# Design review: an antibody Fv against a pentacotripeptide-repeat region

The target is the pentacotripeptide-repeat region of a PRORP domain-containing protein from Mesangiospermae.

Target sequence: MNRRGIPGEPDSYILLIKSYLSKGEPADAKTALDSMIEGGHIPESSLFRSVIESLFEDGRVQTASRVMKSMVEKGVMENMDLVAKILEALFMRGHVEEALGRIDLLMQSGCALQFDSLLSVLAEKGKTIAALKLLDFALREIAV

Starting Fv, with heavy (H:) and light (L:) chains each numbered sequentially: VH: QVQLLESGAVLARPGTSVKISCKASGFSFSKAFYHWVKQRPGQGLEWIGGNIPGYGIAMYDPKFQGRVTITADTSTSTVFMELSSLRSEDTAVYYCARSDNGIIAYWGQGTLVTVSS VL: DIQMTQSPSSLSASVGDRVTITCKASQDIHDELSWYQQKPEKAPKSLIYYTDKLEDGVPSRFSGSGSGTDYTLTISSLQPEDFATYYCLQYDELPATFGGGTKVEIK

Backbone model:
């Protein structure tokens, strides 16, 4: 935790986050990550990945999505394999608005998305309505 | 500031349809999720469904599938809910609401629909 | 669908009392739970989201807690304006589902 009145040291945040992750406490790790960002530090892609993976493995798909949003907003464009998993999981839980909002953010940030791969996974898992809605979204964005 | 303004109270006969409007102001309309919630007199809240106007996507609780149609008009920033084949148990207040990223934070004032039996 | 069981359905309390309301989900909802306050003939008002995050302008006497399937709304010192009906809502999966409500009445 940052001491009041002193800019936080990134190593202190990193150690705290890793400690929470090792204890299987990804929600607390996310809170510490947020504090690190609020303290003016941009986490490296590997730290973002560790927090997001732990949240995702704990079933906290929307929380993982919120950390992914923060990662992209801070200019960290790695971990696209993990991003694809989060998008799939959002669609599976019916969170189509959130998934499309994340896709829009990624496209505006210059990230290349593999729509064919995501469509194939949704179709294979029997999410035909979700796949058709994603296809319609992709066709509108490509046609622009 | 986000505001949701619903259309006025409706008195309807059984077997007819009603269409309720919800006009949104003060923020981006087309990418938000707009919800519809039913409340019968003296009873709790019940989620009906919702839509994302800009994507043309509507979702419904299976209990309401087939009688409810949720649409939007982006040129007027208005969402609509149409309920067909009205019955006495459809007498309720119908709320529109808005969420961003899954969290409902904004509510309309409610529209009373009364179905005379 | 995720079933939400809210208890108690009603309670009587005095100004200054500590009030506790619970919601139990039929499966893990991963802290994706909101609390709403509704006064008679008014729209619901958002109090808490993501289990324990207060909406802007909500007094600090309101707090949320819980995890997994068990969630709690606490009012630390009941005020006259807090007599209302309270609802939880899960939004982990659609369709979103409300608890049955808890009516808080003056003793």

Every complex described here is a computed model, and every binding outcome is a prediction rather than a measurement.

## The heavy-chain loops and their neighbors

Trial 1 combines H:K31H, H:F33R and L:E93D. In CDR-H1, H:Lys31 forms a salt bridge with target Asp104 and H:Phe33 rests against Glu97, while L:Glu93 in CDR-L3 lies along Arg93. (Unprefixed residues belong to the target.) Predicted affinity decreases, so the starting design remains the incumbent. The variant cannot be placed reliably. Histidine, shorter than lysine and mostly neutral, may fail to hold Asp104, though any of the edits could be responsible.

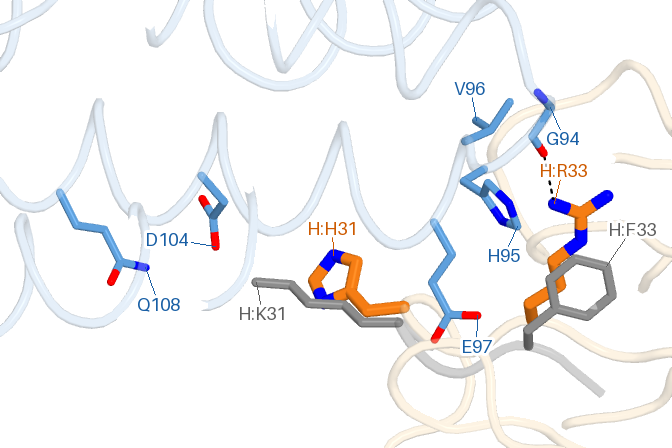
H:F33R and H:K31H near Glu97 and Asp104, with old side chains in gray, new ones in orange and target residues in blue. Throughout, dashed lines are the polar contacts of just the one model drawn; the discussion ignores those that don't recur across predictions.

Trial 2 makes H:D100L and H:G102Q in CDR-H3. H:Asp100 sits close to the like-charged Glu97, which H:Gly102 just grazes. The pair is predicted to be very harmful and is dropped. With no dependable model of the complex, the cause is unclear. Removing an apparent repulsion is not enough here, perhaps because the aspartate helps shape the loop.

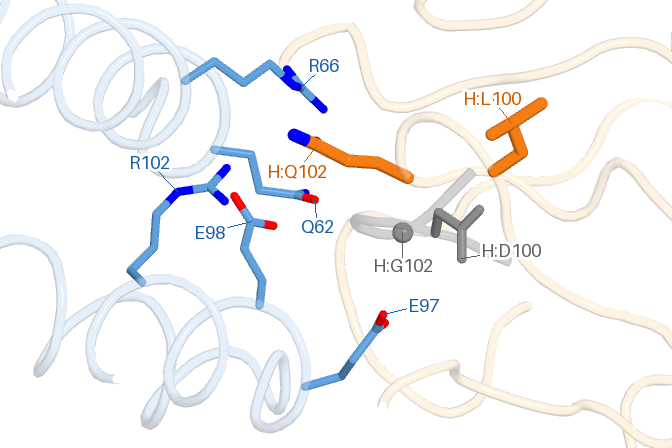
H:D100L and H:G102Q near Glu97 and Arg66, with the variant overlaid on the incumbent's pose.

Trial 3 brings together H:N101G, L:Y91M and L:A96I. H:Asn101 brushes Gln62, Arg66, Glu97, Glu98 and Arg102. In CDR-L3, L:Tyr91 makes backbone hydrogen bonds with Gln62 and His95, and L:Ala96 has no lasting contact. Predicted affinity decreases sharply, and the incumbent stays. The binding geometry becomes uncertain. A flexible glycine and altered packing where the CDR3 loops meet could both unsettle the binding surface.

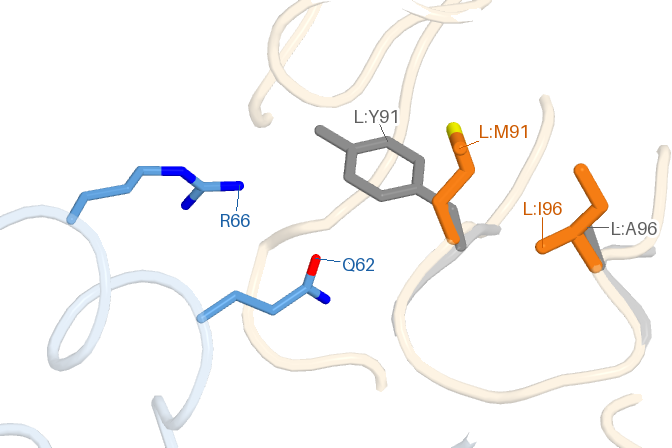
L:Y91M and L:A96I with Gln62 and Arg66, superposed on the incumbent's pose.

Trial 4 pairs H:G54S with H:N101E. H:Gly54 in CDR-H2 has a backbone hydrogen bond to Arg140, and H:Asn101 has only the glancing contacts just described. Predicted affinity increases greatly, and this variant becomes the incumbent.

H:Glu101 forms salt bridges with Lys69 and Arg102, and meets Arg66 through packing and a backbone hydrogen bond. These basic partners probably outweigh the repulsion from nearby Glu98. H:Ser54 has no persistent contact in this model, but its neighbor H:Tyr55 now reaches Gly101 and hydrogen bonds to Asp104. The glutamate offers the clearest explanation, although neither edit is tested alone.

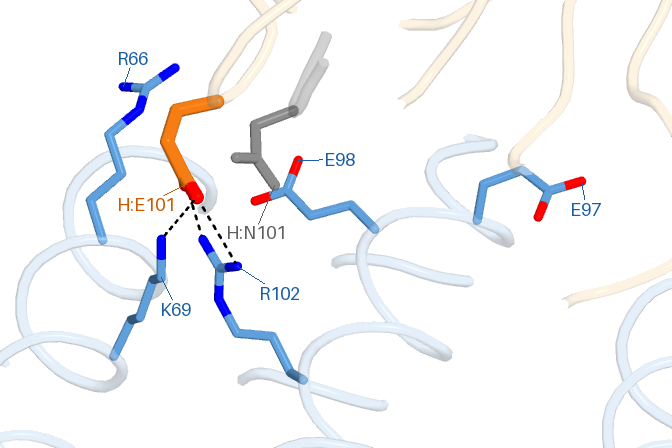
H:N101E among Arg66, Lys69, Glu98 and Arg102.

## CDR-H2 and the light-chain contacts

Trial 5 removes hydroxyl groups with H:Y55F and L:Y50F. H:Tyr55 lies against Leu100, Gly101, Asp104 and Phe137 and hydrogen bonds to Asp104. L:Tyr50 in CDR-L2 hydrogen bonds to Arg60 and Thr63. The pair is predicted to be helpful, and both edits pass into the incumbent.

H:Phe55 keeps the ring's packing and trades the Asp104 hydrogen bond for a backbone one with Lys133. L:Phe50 only skims Thr63 and Arg66, while H:Met59 gains contact with Glu97. The hydroxyls appear dispensable, but the contacts do not clearly explain the gain.

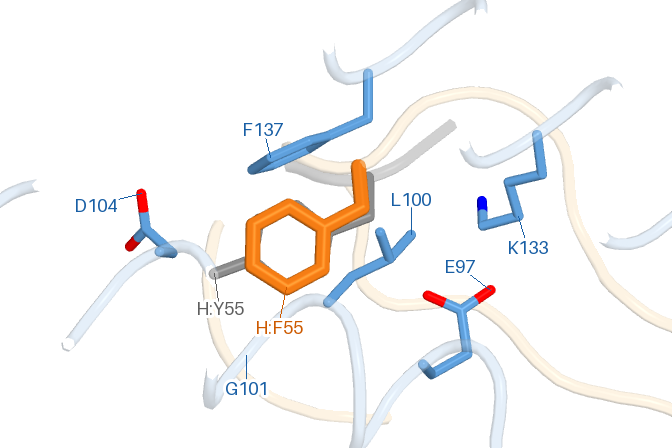
H:Y55F with Leu100, Gly101, Asp104, Lys133 and Phe137.

Trial 6 makes H:A58Y and L:D31S. H:Ala58 lightly contacts Glu97 and Lys133, and L:Asp31 in CDR-L1 forms a salt bridge with Arg60. Predicted affinity decreases steeply, and neither edit is kept. No trustworthy binding arrangement emerges. Serine cannot balance the arginine's charge, and a bulky tyrosine may also crowd CDR-H2.

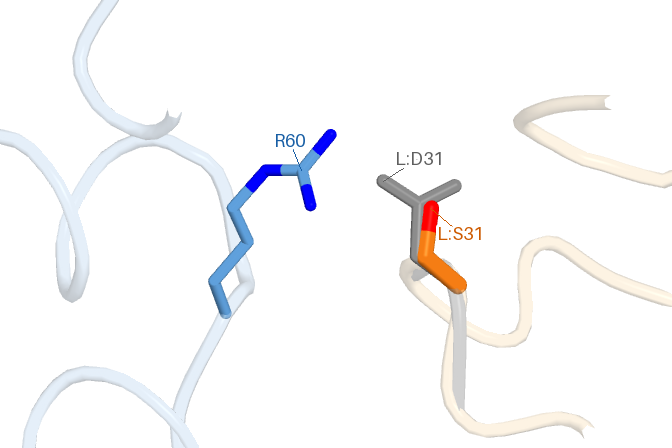
L:D31S beside Arg60, with the variant laid over the incumbent's pose.

Trial 7 combines H:G102F and L:L94N. H:Gly102 now has no regular target contact. L:Leu94 nestles against Gly94 and His95 and shares a main-chain hydrogen bond with Arg93. The combination is predicted to be very harmful, leaving the incumbent in place. The model cannot settle how this variant docks. A polar asparagine may fit the leucine's site poorly, but this trial cannot separate that from the added ring.

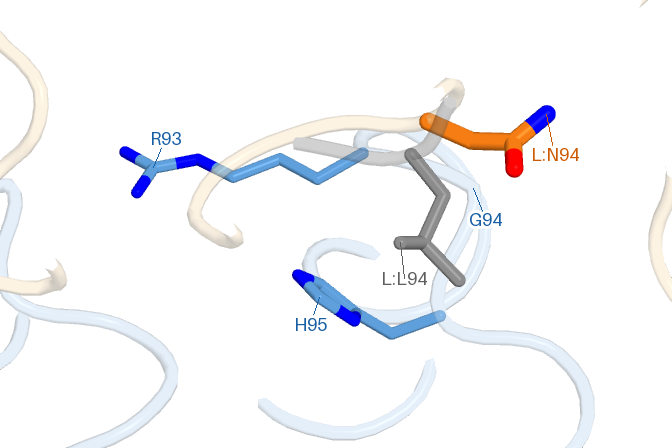
L:L94N at Arg93, Gly94 and His95, overlaid on the incumbent's pose.

Trial 8 edits CDR-L1 with L:H30N and L:E32Q. L:His30 lies against Gly59 and Arg60 and hydrogen bonds with both, as well as with Arg93. L:Glu32 contacts Gln62, hydrogen bonds to Thr63 and forms a salt bridge with Arg66. Predicted affinity decreases markedly, and the pair is discarded. The variant's placement is unreliable. Its amides can still hydrogen bond, so the missing ring or the missing charge is the likelier cause.

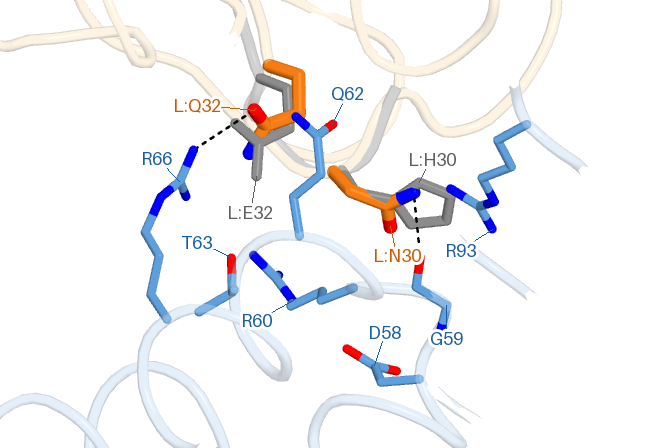
L:H30N and L:E32Q with Gly59, Arg60, Gln62, Thr63, Arg66 and Arg93.

## Around the Arg93–His95 loop and Lys133

Trial 9 joins H:F55Y to H:G102F and L:L94N. H:Phe55 occupies the Leu100–Phe137 patch, H:Gly102 is clear of the target, and L:Leu94 holds the Arg93–His95 loop. This set is predicted to be strongly harmful and is not adopted.

The Fv shifts on the target, and none of the new residues keeps a stable contact. The H:Lys31 salt bridge disappears, as do the backbone hydrogen bonds from H:Ile52 to Glu97 and H:Ile57 to Lys133. Since tyrosine sat well at H:55 earlier, suspicion falls on the edits shared with trial 7.

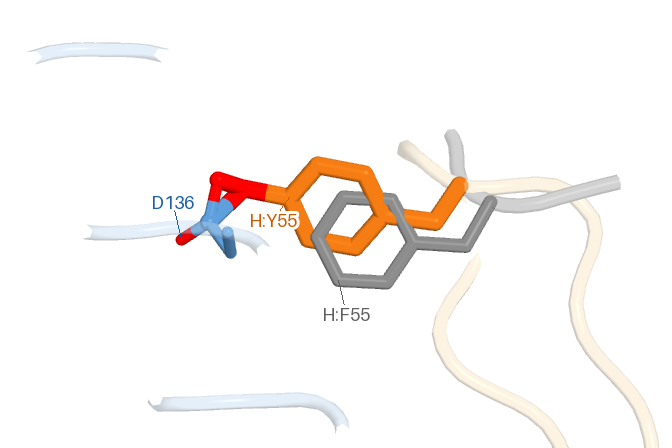
H:F55Y near Asp136, with the incumbent laid onto the variant's pose.

Trial 10 makes L:D31Q and L:Y91K. The aspartate pairs with Arg60, and the tyrosine has backbone hydrogen bonds with Gln62 and His95. Predicted affinity decreases substantially, so the incumbent holds.

L:Lys91 preserves the backbone bonds, but L:Gln31 offers Arg60 only a neutral hydrogen bond. H:Glu101 and L:Phe50 gain some packing, while H:Phe55 loses its bond to Lys133 and H:Met59 leaves Glu97 and Ile129. Swapping an acid out and a base in probably suits this arginine-rich surface poorly.

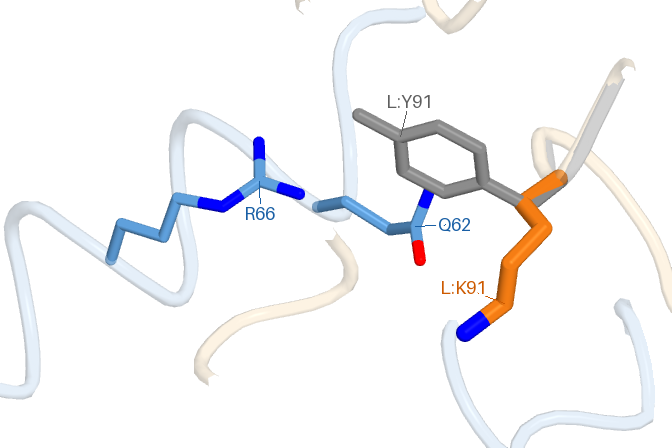
L:Y91K with Gln62 and Arg66.

Trial 11 pairs H:N51Y with L:D92E. H:Asn51 is in marginal contact with Glu97 and Lys133. L:Asp92 has a salt bridge to Arg93 and a backbone hydrogen bond to His95. The edits are predicted to be very harmful and are set aside.

L:Glu92 retains those interactions and adds a backbone bond to Gln62. H:Tyr51 finds no consistent partner, H:Ile52 loses its bond to Glu97, and H:Phe55 loses its bond to Lys133 and its packing against Asp104. Losses clustered in CDR-H2 suggest that the tyrosine distorts this loop, though the longer acid could also nudge the Fv.

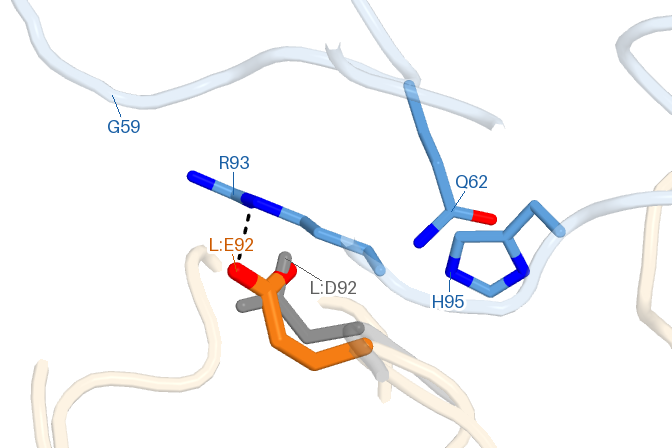
L:D92E with Gln62, Arg93 and His95.

Trial 12 combines H:G102F, L:F50Y and L:L94N. The glycine is away from the target, L:Phe50 grazes Thr63 and Arg66, and the leucine sits against the Arg93–His95 loop. Predicted affinity decreases sharply, and the incumbent is unchanged. The docking is again uncertain. Restoring the L:50 hydroxyl evidently does not offset the edits shared with trials 7 and 9.

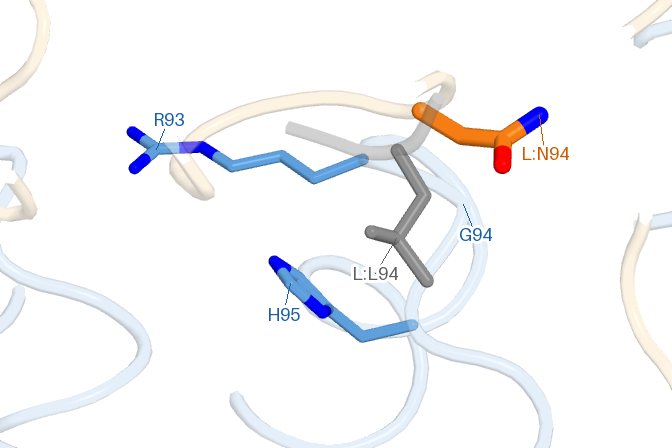
L:L94N against Arg93, Gly94 and His95, superposed on the incumbent's pose.

Trial 13 makes H:F55Y, H:I57D and H:G102F. H:Phe55 covers the Leu100–Phe137 patch, H:Ile57 meets Lys133 through packing and a backbone hydrogen bond, and H:Gly102 has no fixed partner. Predicted affinity increases, making this the incumbent.

H:Tyr55 recovers the Asp104 hydrogen bond while keeping its packing and the backbone bond to Lys133. H:Asp57 gives up packing but retains its backbone bond. Its charge may complement Lys133, although no salt bridge appears. H:Phe102 just reaches His95. H:Met59 loses contact with Glu97, and H:Glu101 its backbone bond to Arg66.

No single edit can be credited. Still, phenylalanine can evidently be accommodated at H:102, which points to L:L94N as the likely liability in trials 7, 9 and 12, unless H:Asp57 is compensating.

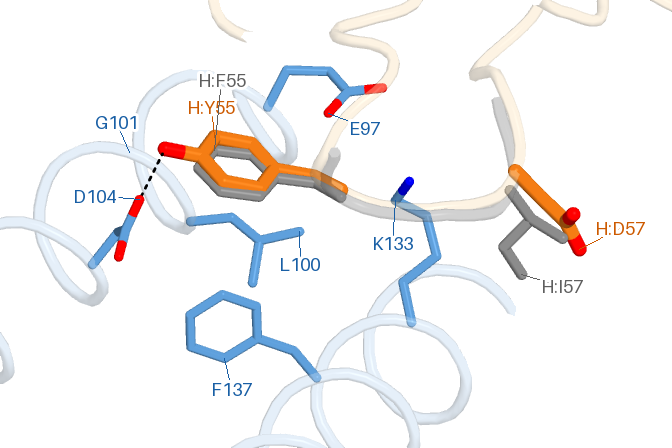
H:F55Y and H:I57D with Leu100, Asp104, Lys133 and Phe137.

Trial 14 combines H:M59Y, L:E32D and L:E93Y. H:Met59 fits against Val96, Ile129 and Lys133. L:Glu32 engages Gln62, Thr63 and Arg66, and L:Glu93 lies along Arg93. The set is predicted to be highly harmful and is not retained.

L:Tyr93 still contacts Arg93, and H:Phe102 gains Arg66. However, H:Tyr59 loses the methionine's contacts, L:Asp32 only grazes Gln62, and H:Tyr55 loses its Asp104 packing and Lys133 bond. Aspartate is probably too short to reach Arg66, and a rigid ring may not fit where methionine can bend.

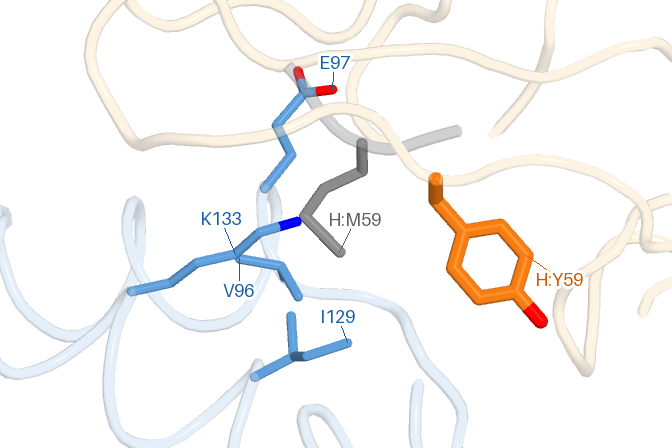
H:M59Y with Val96, Glu97, Ile129 and Lys133.

## The interface as a whole

The best design is that of trial 13, which differs from the start by H:G54S, H:I57D, H:N101E, H:G102F and L:Y50F. Its predicted affinity is far higher than the starting design's, and its interface is modeled with confidence.

Final Fv sequence: VH: QVQLLESGAVLARPGTSVKISCKASGFSFSKAFYHWVKQRPGQGLEWIGGNIPSYGDAMYDPKFQGRVTITADTSTSTVFMELSSLRSEDTAVYYCARSDEFIIAYWGQGTLVTVSS VL: DIQMTQSPSSLSASVGDRVTITCKASQDIHDELSWYQQKPEKAPKSLIYFTDKLEDGVPSRFSGSGSGTDYTLTISSLQPEDFATYYCLQYDELPATFGGGTKVEIK

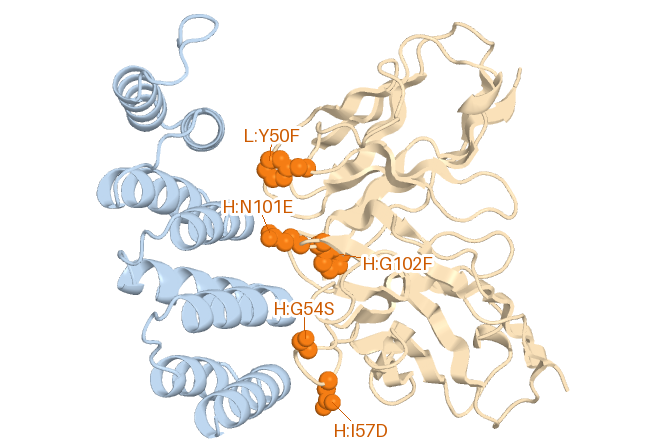
The final complex, with the target in pale blue, the binder in pale orange and side chains that differ from the start as orange spheres.

The predictions favor acids facing the target's basic residues: H:Glu101 for Lys69 and Arg102, L:Asp31 for Arg60, full-length L:Glu32 for Arg66, and L:Asp92 for Arg93. H:Lys31 supplies the opposite polarity at Asp104.

They also favor an aromatic ring at H:55 against Leu100 and Phe137, flexible H:Met59 against Val96 and Ile129, and hydrophobic L:Leu94 at the Arg93–His95 loop. L:His30 and L:Tyr91 look worth keeping, as does the CDR-H2 shape that permits backbone bonds to Glu97, Lys133 and Arg140.

The models argue against neutralizing the CDR-L1 acids, shortening L:Glu32, placing lysine at L:91 or asparagine at L:94, and putting tyrosine at H:51, H:58 or H:59. Because every trial combines edits, these preferences for individual positions remain inferences.